# Nanobody substitutions against a Paenibacillus NlpC/P60 protein

The target was an NlpC/P60 domain-containing protein from Paenibacillus, possibly a single domain of a longer chain. Its site spanned strands, helices and loops, and offered aromatic, aliphatic and positively charged side chains.

Target sequence: MRIKTCRSVAPSRVKQMLIYANRFVGMQYRKHPPRLEIDCSQFTRMVFAKIGVKLPRTSGEQAELGTMVSLEELRPGDLIFYHIPDRNPIEGSVGHVAIYAGKGRMVHCLPTSNVFLTNLNKPYWKAKYLFAKRLLD

Starting nanobody, 118 residues: QVQLVESGGGMVQPGGSLRLSCAASGFTFSDYFMSWVRRAPGKGPEWVSTIDPDDGFTNYADSVKGRFTISRDNAKNTLYLQMNSLKPEDTALYYCAAFNERTLDQHWGQGTQVTVSS

Structure prediction before any mutation:
């Protein structure tokens, strides 16, 4: 099921989703690497599927969903979208997606299946920011 | 030449403490996420903890939360792991790992043995 607008989800389920997301931190160091390498948008798909929300395959498609929110309005569970010139030179294109985890941090997957909690105010990420979207309300 | 050299392992009784160190050279230590990863006998790698290079934010595996403390000293190019309230299940070879989120470069140490015997 594709979501074009916000889906009503209880706050406790968003917390459970983010707890699940955080368990992937350090996955790159596990005995059995994932059966397939995952990228940023596959990571968000896996995490949202935990609470029954199906996201499309690519970060660009995911960026078309939900309601625009500013950085000041971020809530845990919101998606944050970035332009990564090295991955796609088309200016303003969506090249990366992360999940806001609260307290100024995002949980996201970097190549190759590297999952980290990252301060979104780092100069590197701040310079690449495009917009954020709320899918769960 | 990139090097990560772990030290401080040894034998300790349950409930005891150890402090591991990882000396880094050959790369810009302050640019890297630093992690501890352990490998118990007959098992695969298990992530333990990570510390952010920029703001020092730390994250821990549930199995060690409240007992282990990761820290770093960028002036000395050294990563630390303070391990308290050690249990037999903490017995493992402990590795230092480095990851640069911008360049995606990754480096590993050779490990230091920790043995917790009752």
């Amino acid at each position: 099921m594709r979501i074009k607008t916000c889906r009503s989800v209880a706050p406790s389920r968003v917390k459970q989703m983010l707890i699940y997301a955080n368990r992937f931190v350090g996955m790159q160091y596990r005995k059995h690497p994932p059966r397939l390498e995952i990228d940023c948008s596959q990571f968000t798909r896996m995490v949202f599927a935990k609470i029954g929300v199906k996201l499309p395959r690519t970060s660009g498609e995911q960026a078309e969903l939900g309601t625009m929110v500013s950085l000041e309005e971020l809530r845990p569970g919101d998606l944050i979208f970035y332009h990564i010139p090295d991955r796609n030179p088309i200016e303003g294109s969506v090249g990366h997606v992360a999940i806001y985890a609260g307290k100024g941090r995002m949980v996201h997957c970097l190549p190759t299946s590297n999952v980290f909690l990252t301060n979104l105010n780092k100069p590197y990420w701040k310079a690449k920011y495009l917009f954020a979207k709320r899918l769960l309300d | 030449q990139v090097q990560l050299v772990e030290s401080g392992g040894g034998m300790v009784q349950p409930g005891g403490s150890l402090r591991l160190s990882c000396a880094a050279s050959g790369f810009t230590f302050s640019d890297y996420f630093m992690s501890w990863v352990r490998r118990a006998p007959g098992k695969g790698p298990e992530w333990v903890s990570t510390i952010d290079p920029d703001d020092g934010f730390t994250n821990y595996a549930d199995s060690v939360k409240g007992r282990f403390t990761i820290s770093r000293d960028n002036a000395k190019n050294t990563l630390y792991l303070q391990m308290n309230s050690l249990k037999p299940e903490d017995t493992a070879l402990y590795y230092c790992a480095a990851f640069n989120e911008r360049t995606l470069d990754q480096h590993w140490g050779q490990g230091t043995q920790v043995t917790v015997s009752s």

All structures and binding effects here were computed, and none was measured at the bench. Numbering runs sequentially along each chain and follows no antibody scheme. Each mutant was made from and compared with the parent sequence, meaning the best design up to that point.

## Glutamate in place of Arg102

Looked at glutamate in place of Arg102, in the binder's CDR3. Predicted call: reduced binding. Both side chains lay against target Tyr124, so the contacts alone did not explain the drop. An aromatic ring face may have suited a positive charge better than a negative one. Arg102 stayed.

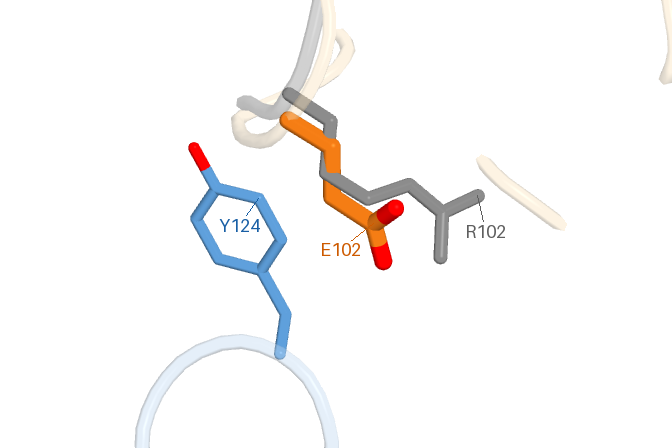
Glutamate (orange) in place of Arg102 (gray), with target Tyr124 (blue). Dashes in these pictures mark polar contacts in a single prediction; the text counts only contacts that most of the models share.

## Proline in place of Asp54

With proline in place of Asp54 in CDR2, predicted affinity declined sharply. The aspartate had rested against target Lys122 and formed a salt bridge with it, whereas the mutant could not be placed reliably. Proline removed the charge and may also have distorted the loop. It was not kept.

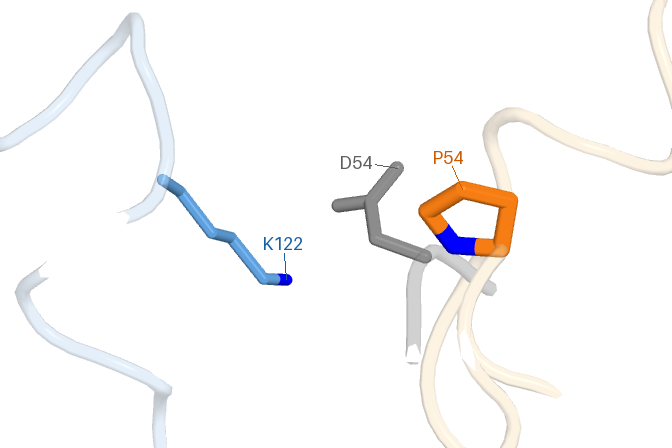
Proline in place of Asp54, overlaid on the parent's pose, with target Lys122.

## Isoleucine in place of Phe33, arginine in place of Glu101

Note on isoleucine in place of Phe33 (CDR1) with arginine in place of Glu101 (CDR3): modelled binding went far down. Phe33 had leaned on target Phe116, while Glu101 had paired with target Lys122 and hydrogen-bonded to target Trp125. No dependable complex emerged. Lost aromatic contact and repulsion from the lysine were both plausible, but could not be separated. The pair was dropped.

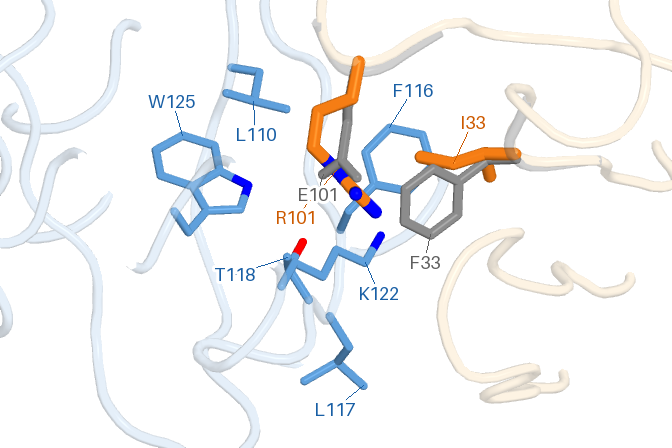
Isoleucine in place of Phe33 and arginine in place of Glu101, overlaid on the parent's pose, with target Phe116, Lys122 and Trp125.

## Aspartate in place of Glu101

Flag on aspartate in place of Glu101: a large predicted affinity loss. The shorter acid kept the salt bridge to target Lys122 but lost the hydrogen bond to target Trp125. This suggested that the position needed glutamate's reach as well as its charge. Glu101 stayed.

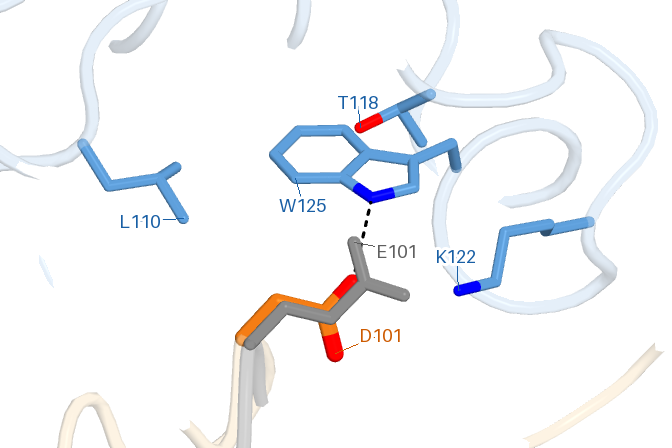
Aspartate in place of Glu101, with target Leu110, Thr118, Lys122 and Trp125.

## Isoleucine in place of Arg102

Looked at isoleucine in place of Arg102, which was predicted to reduce binding. Contact with target Tyr124 persisted, leaving no obvious cause. Since a hydrophobic residue and an acid had both fallen short, arginine's length or its flat, cationic tip may have mattered. The parent sequence stood.

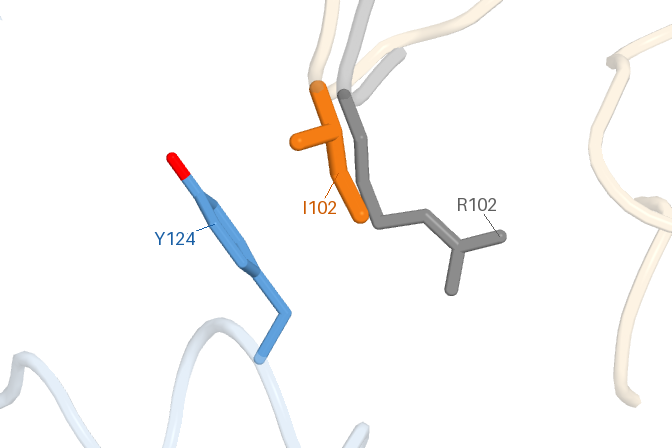
Isoleucine in place of Arg102, with target Tyr124.

## Leucine in place of Glu101

For the mutant with leucine in place of Glu101, computed affinity declined steeply. Its position on the target was uncertain. Leucine could supply neither the salt bridge to target Lys122 nor the hydrogen bond to target Trp125, which probably accounted for the loss. It was set aside.

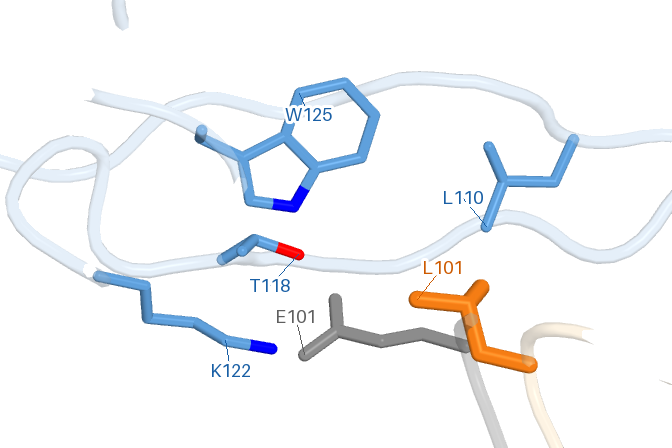
Leucine in place of Glu101, with target Leu110, Thr118, Lys122 and Trp125.

## Glutamine in place of Asp52, lysine in place of Arg102

Note on glutamine in place of Asp52 (CDR2) with lysine in place of Arg102: expected binding fell a long way. Asp52 had formed salt bridges with target Arg105 and Lys122, and Arg102 had touched target Tyr124. The mutant gave no trustworthy bound structure, so the cause could have been the longer, neutral amide, the missing guanidinium group, or both. Neither substitution was kept.

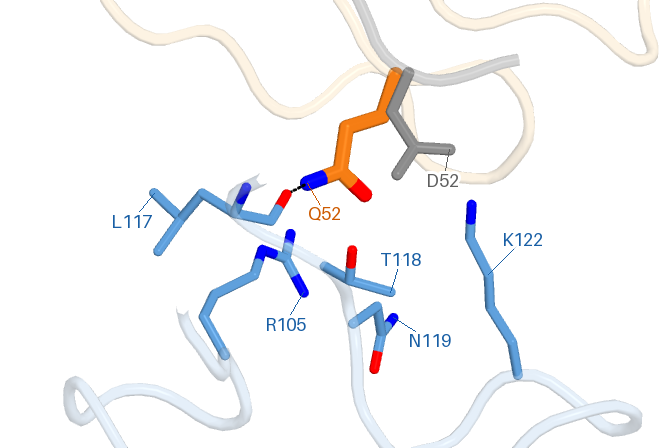
Glutamine in place of Asp52, with target Arg105, Leu117 and Lys122.

## Arginine in place of Asp54

Flag on arginine in place of Asp54: a large loss of modelled affinity. The binding geometry was unresolved. A positive side chain had replaced a salt-bridge partner of target Lys122, likely turning attraction into repulsion. Asp54 stayed.

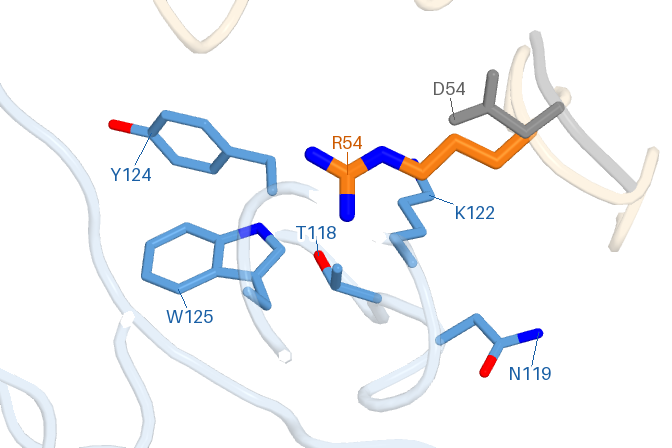
Arginine in place of Asp54, overlaid on the parent's pose, with target Asn119, Lys122 and Tyr124.

## Glutamine in place of Asn59

Looked at glutamine in place of Asn59 in CDR2. Predicted call: enhanced binding. Asparagine had only grazed target Val25 and Leu117, whereas glutamine settled against both. The extra methylene apparently closed a gap to this hydrophobic patch while preserving a polar end. This mutant became the parent sequence.

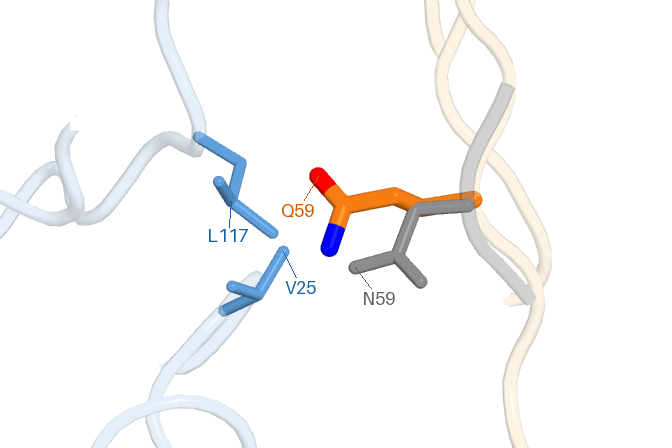
Glutamine in place of Asn59, with target Val25 and Leu117.

## Tyrosine in place of Leu104

With tyrosine in place of Leu104 in CDR3, predicted affinity improved. Leucine had contacted target Pro111, and tyrosine extended that contact to the neighbouring target Leu110. The broad ring probably covered more of this nonpolar surface, and aromatic faces often sit well on proline. Tyr104 was carried forward with Gln59.

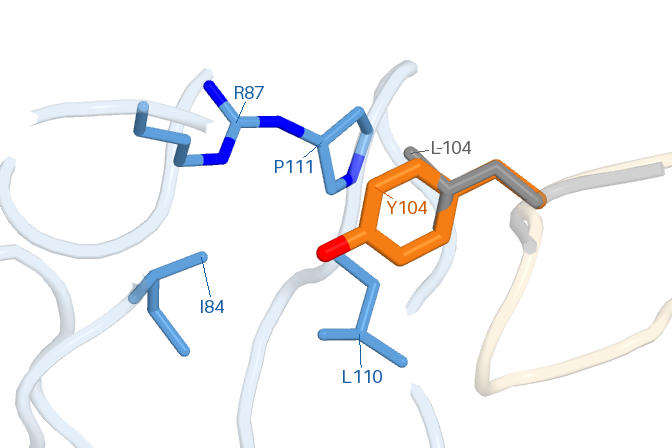
Tyrosine in place of Leu104, with target Ile84, Arg87, Leu110 and Pro111.

## Lysine in place of Ser35, arginine in place of Glu101

Note on lysine in place of Ser35 (CDR1) with arginine in place of Glu101: computed binding dropped heavily. The small serine had sat against target Tyr29, and Glu101 had engaged target Lys122 and Trp125. No reliable arrangement was found. Charge reversal was again a suspect, though crowding by the new lysine could also have contributed. Both were discarded.

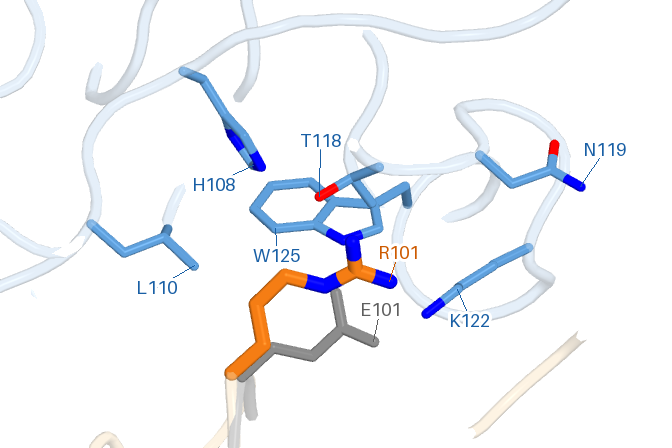
Arginine in place of Glu101, overlaid on the parent's pose, with target Thr118, Lys122 and Trp125.

## Threonine in place of Phe99

Flag on threonine in place of Phe99 in CDR3: a predicted affinity loss. The phenyl ring had spanned target Leu110, Asn114 and Phe116. Of these, threonine retained only Phe116, and it added a hydrogen bond to target Tyr29.

Elsewhere, binder Asp52 regained a salt bridge to target Arg105 that the parent's model lacked, and binder Tyr104 reached target Thr112. Binder Glu101 gained a hydrogen bond to target Thr118 but lost its close packing with target Lys122, while binder Thr50 came away from target Phe116. The new contacts apparently did not repay the lost packing, and Phe99 stayed.

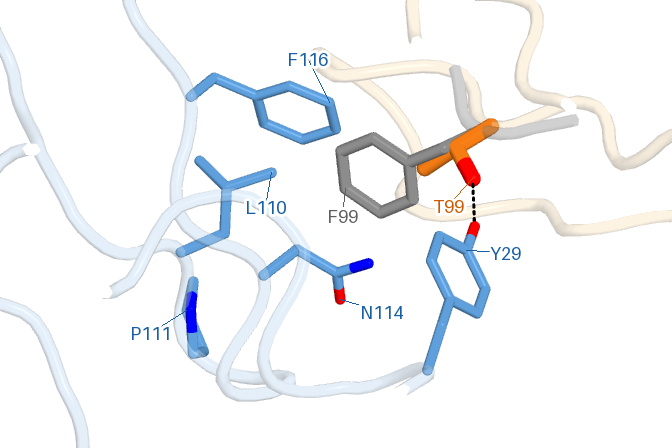
Threonine in place of Phe99, with target Tyr29, Leu110, Asn114 and Phe116.

## Glutamate in place of Asp55, tyrosine in place of Phe99

Looked at glutamate in place of Asp55 (CDR2) with tyrosine in place of Phe99. Predicted call: greatly reduced binding. Asp55 had paired with target Arg105 and hydrogen-bonded to target Asn119, while Phe99 had covered the target strands around Phe116. Although both substitutions were conservative, the mutant had no convincing placement. Either small enlargement might have upset a close fit, and neither was kept.

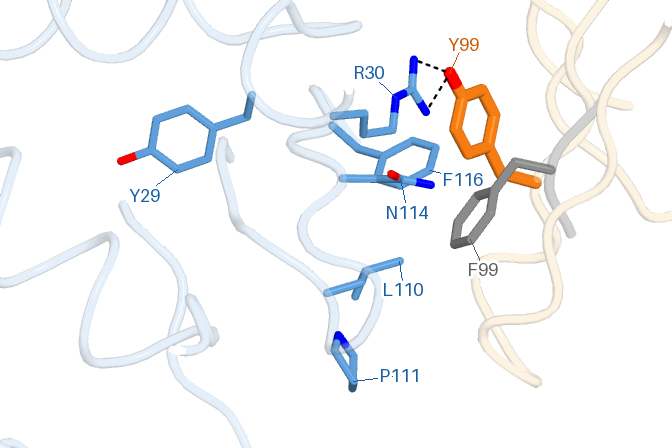
Tyrosine in place of Phe99, with target Tyr29, Leu110, Asn114 and Phe116.

## Leucine in place of Ser35, methionine in place of Gln59

For leucine in place of Ser35 with methionine in place of Gln59, modelled affinity declined. Leucine still met target Tyr29. Methionine touched target Val25 and Leu117, whereas glutamine in the current parent's model touched only Leu117. These contacts did not explain the decline or show which substitution caused it. The parent sequence stood.

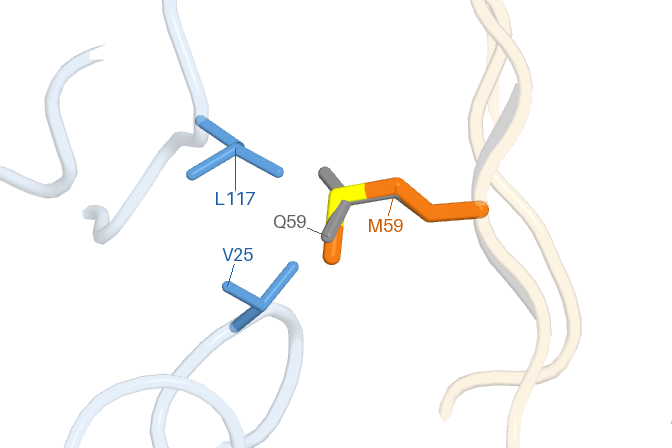
Methionine in place of Gln59, with target Val25 and Leu117.

## Aspartate in place of Thr50

Note on aspartate in place of Thr50 in CDR2: predicted binding went down sharply. Threonine had pressed against target Phe116, but aspartate only brushed that ring and target Val25. The likely cost was lost packing, together with stripping water from a charge beside nonpolar residues. Thr50 stayed.

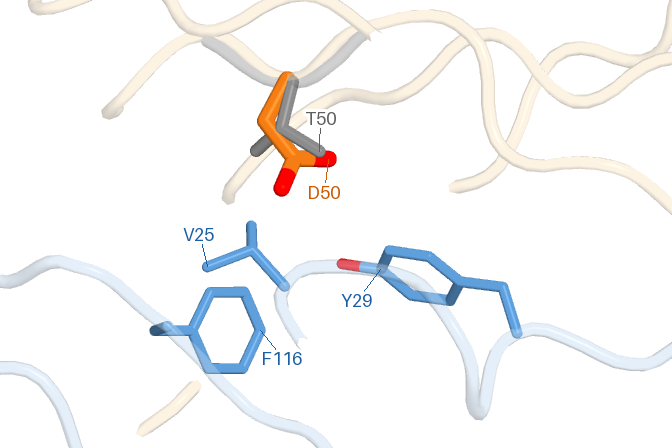
Aspartate in place of Thr50, with target Val25, Tyr29 and Phe116.

## Arginine in place of Ser35, glutamate in place of Phe57

Flag on arginine in place of Ser35 with glutamate in place of Phe57 (CDR2): a large computed affinity loss. Ser35 had adjoined target Tyr29, and Phe57 had lain across target Arg105 and Leu117. The new complex was too uncertain to read. Crowding at the first position or loss of the ring at the second could have been responsible. The pair was dropped.

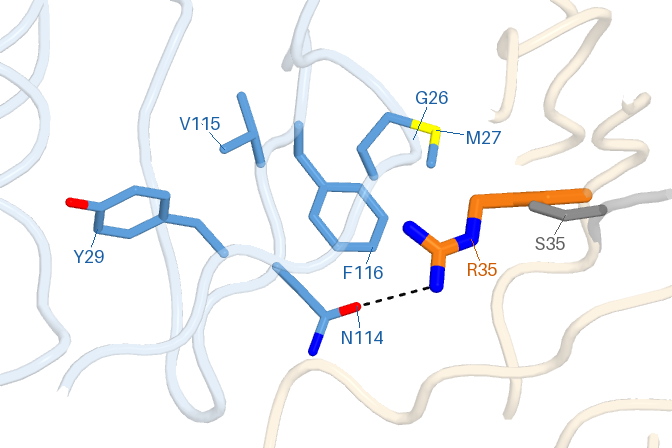
Arginine in place of Ser35, with target Gly26, Tyr29, Asn114 and Phe116.

## Tyrosine in place of Phe33, asparagine in place of Asp52

Looked at tyrosine in place of Phe33 with asparagine in place of Asp52, and the prediction was enhanced binding. Tyrosine preserved the contact with target Phe116 and added a hydrogen bond to target Thr118. Asparagine exchanged the salt bridge to target Lys122 for a hydrogen bond to the backbone of target Leu117.

Binder Asp54 also took over from binder Asp55 in hydrogen-bonding to target Asn119, and binder Tyr104 lost contact with target Leu110. The new bonds along the target strand may have outweighed the losses, but neither substitution was tested alone. Both entered the parent sequence.

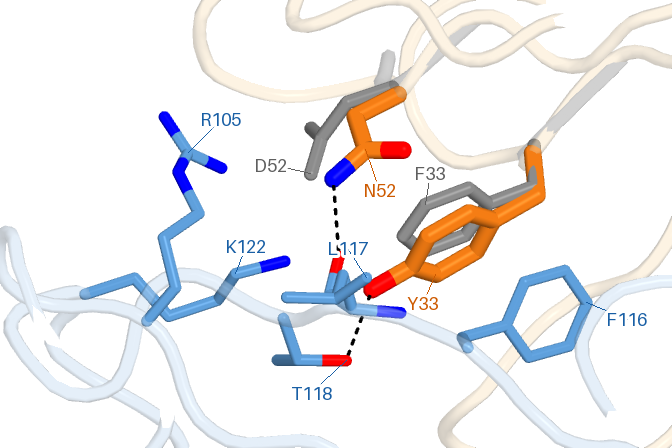
Tyrosine in place of Phe33 and asparagine in place of Asp52, with target Phe116, Leu117, Thr118 and Lys122.

## Leucine in place of Asp54

With leucine in place of Asp54, expected affinity declined. Leucine still lay against target Lys122 but gave up the salt bridge, along with the hydrogen bond to target Asn119. Binder Asp55 recovered that hydrogen bond, and binder Glu101 gained packing against target Trp125. As with proline and arginine, losing the acid seemed costly, although these compensations may have softened the effect. Asp54 stayed.

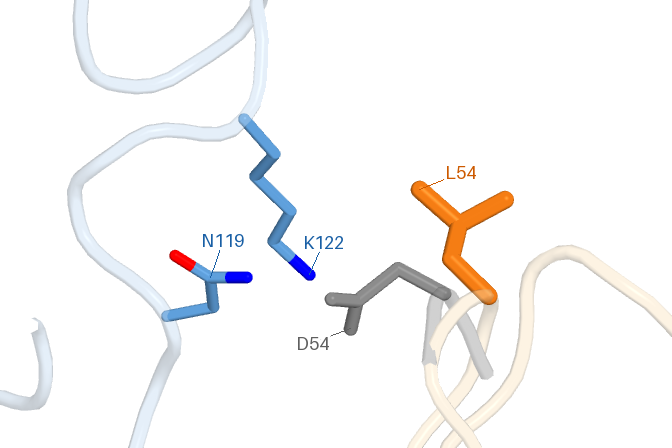
Leucine in place of Asp54, with target Asn119 and Lys122.

## The resulting design

The best design carried tyrosine in place of Phe33, asparagine in place of Asp52, glutamine in place of Asn59 and tyrosine in place of Leu104. It was predicted to bind far better than the starting nanobody, and its interface was modelled with confidence.

Final sequence: QVQLVESGGGMVQPGGSLRLSCAASGFTFSDYYMSWVRRAPGKGPEWVSTINPDDGFTQYADSVKGRFTISRDNAKNTLYLQMNSLKPEDTALYYCAAFNERTYDQHWGQGTQVTVSS

In this model, binder Tyr104 hydrogen-bonded to target Arg87, and binder Gln106 to target Tyr29. Framework Arg39 lay near target Lys31, a like-charge pairing that no mutant tested.

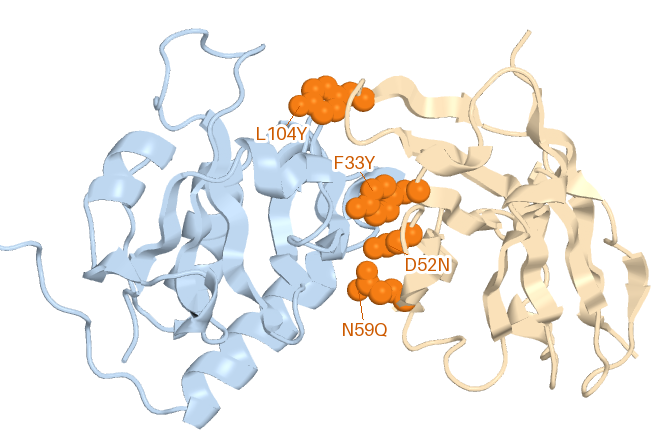
The whole final complex, with the target pale blue, the binder pale orange and the side chains that differ from the start as orange spheres.

## What this target wants from a binder

Near target Lys122, the predictions favored acids: aspartate at binder position 54, and at 101 a glutamate long enough to reach target Trp125 as well. Beside target Tyr124, they preferred arginine at 102 to glutamate or isoleucine. Along the target strand from Phe116 to Thr118, they favored binder Tyr33 and Asn52 as a pair, so the acid at 52 was replaceable in that setting.

Over the target's nonpolar surfaces, the predictions favored close packing from binder Phe99, Thr50, Tyr104 and Gln59. Framework Val37, Trp47 and Trp108 also surrounded target Tyr29, but were never varied.

The predictions argued against removing or reversing the charge at binder positions 54 and 101, shortening Glu101, shrinking Phe99 or putting an acid at 50. Every mutant with a larger residue at 35 also fared worse, though always alongside another substitution, so keeping that position small remained a tentative preference.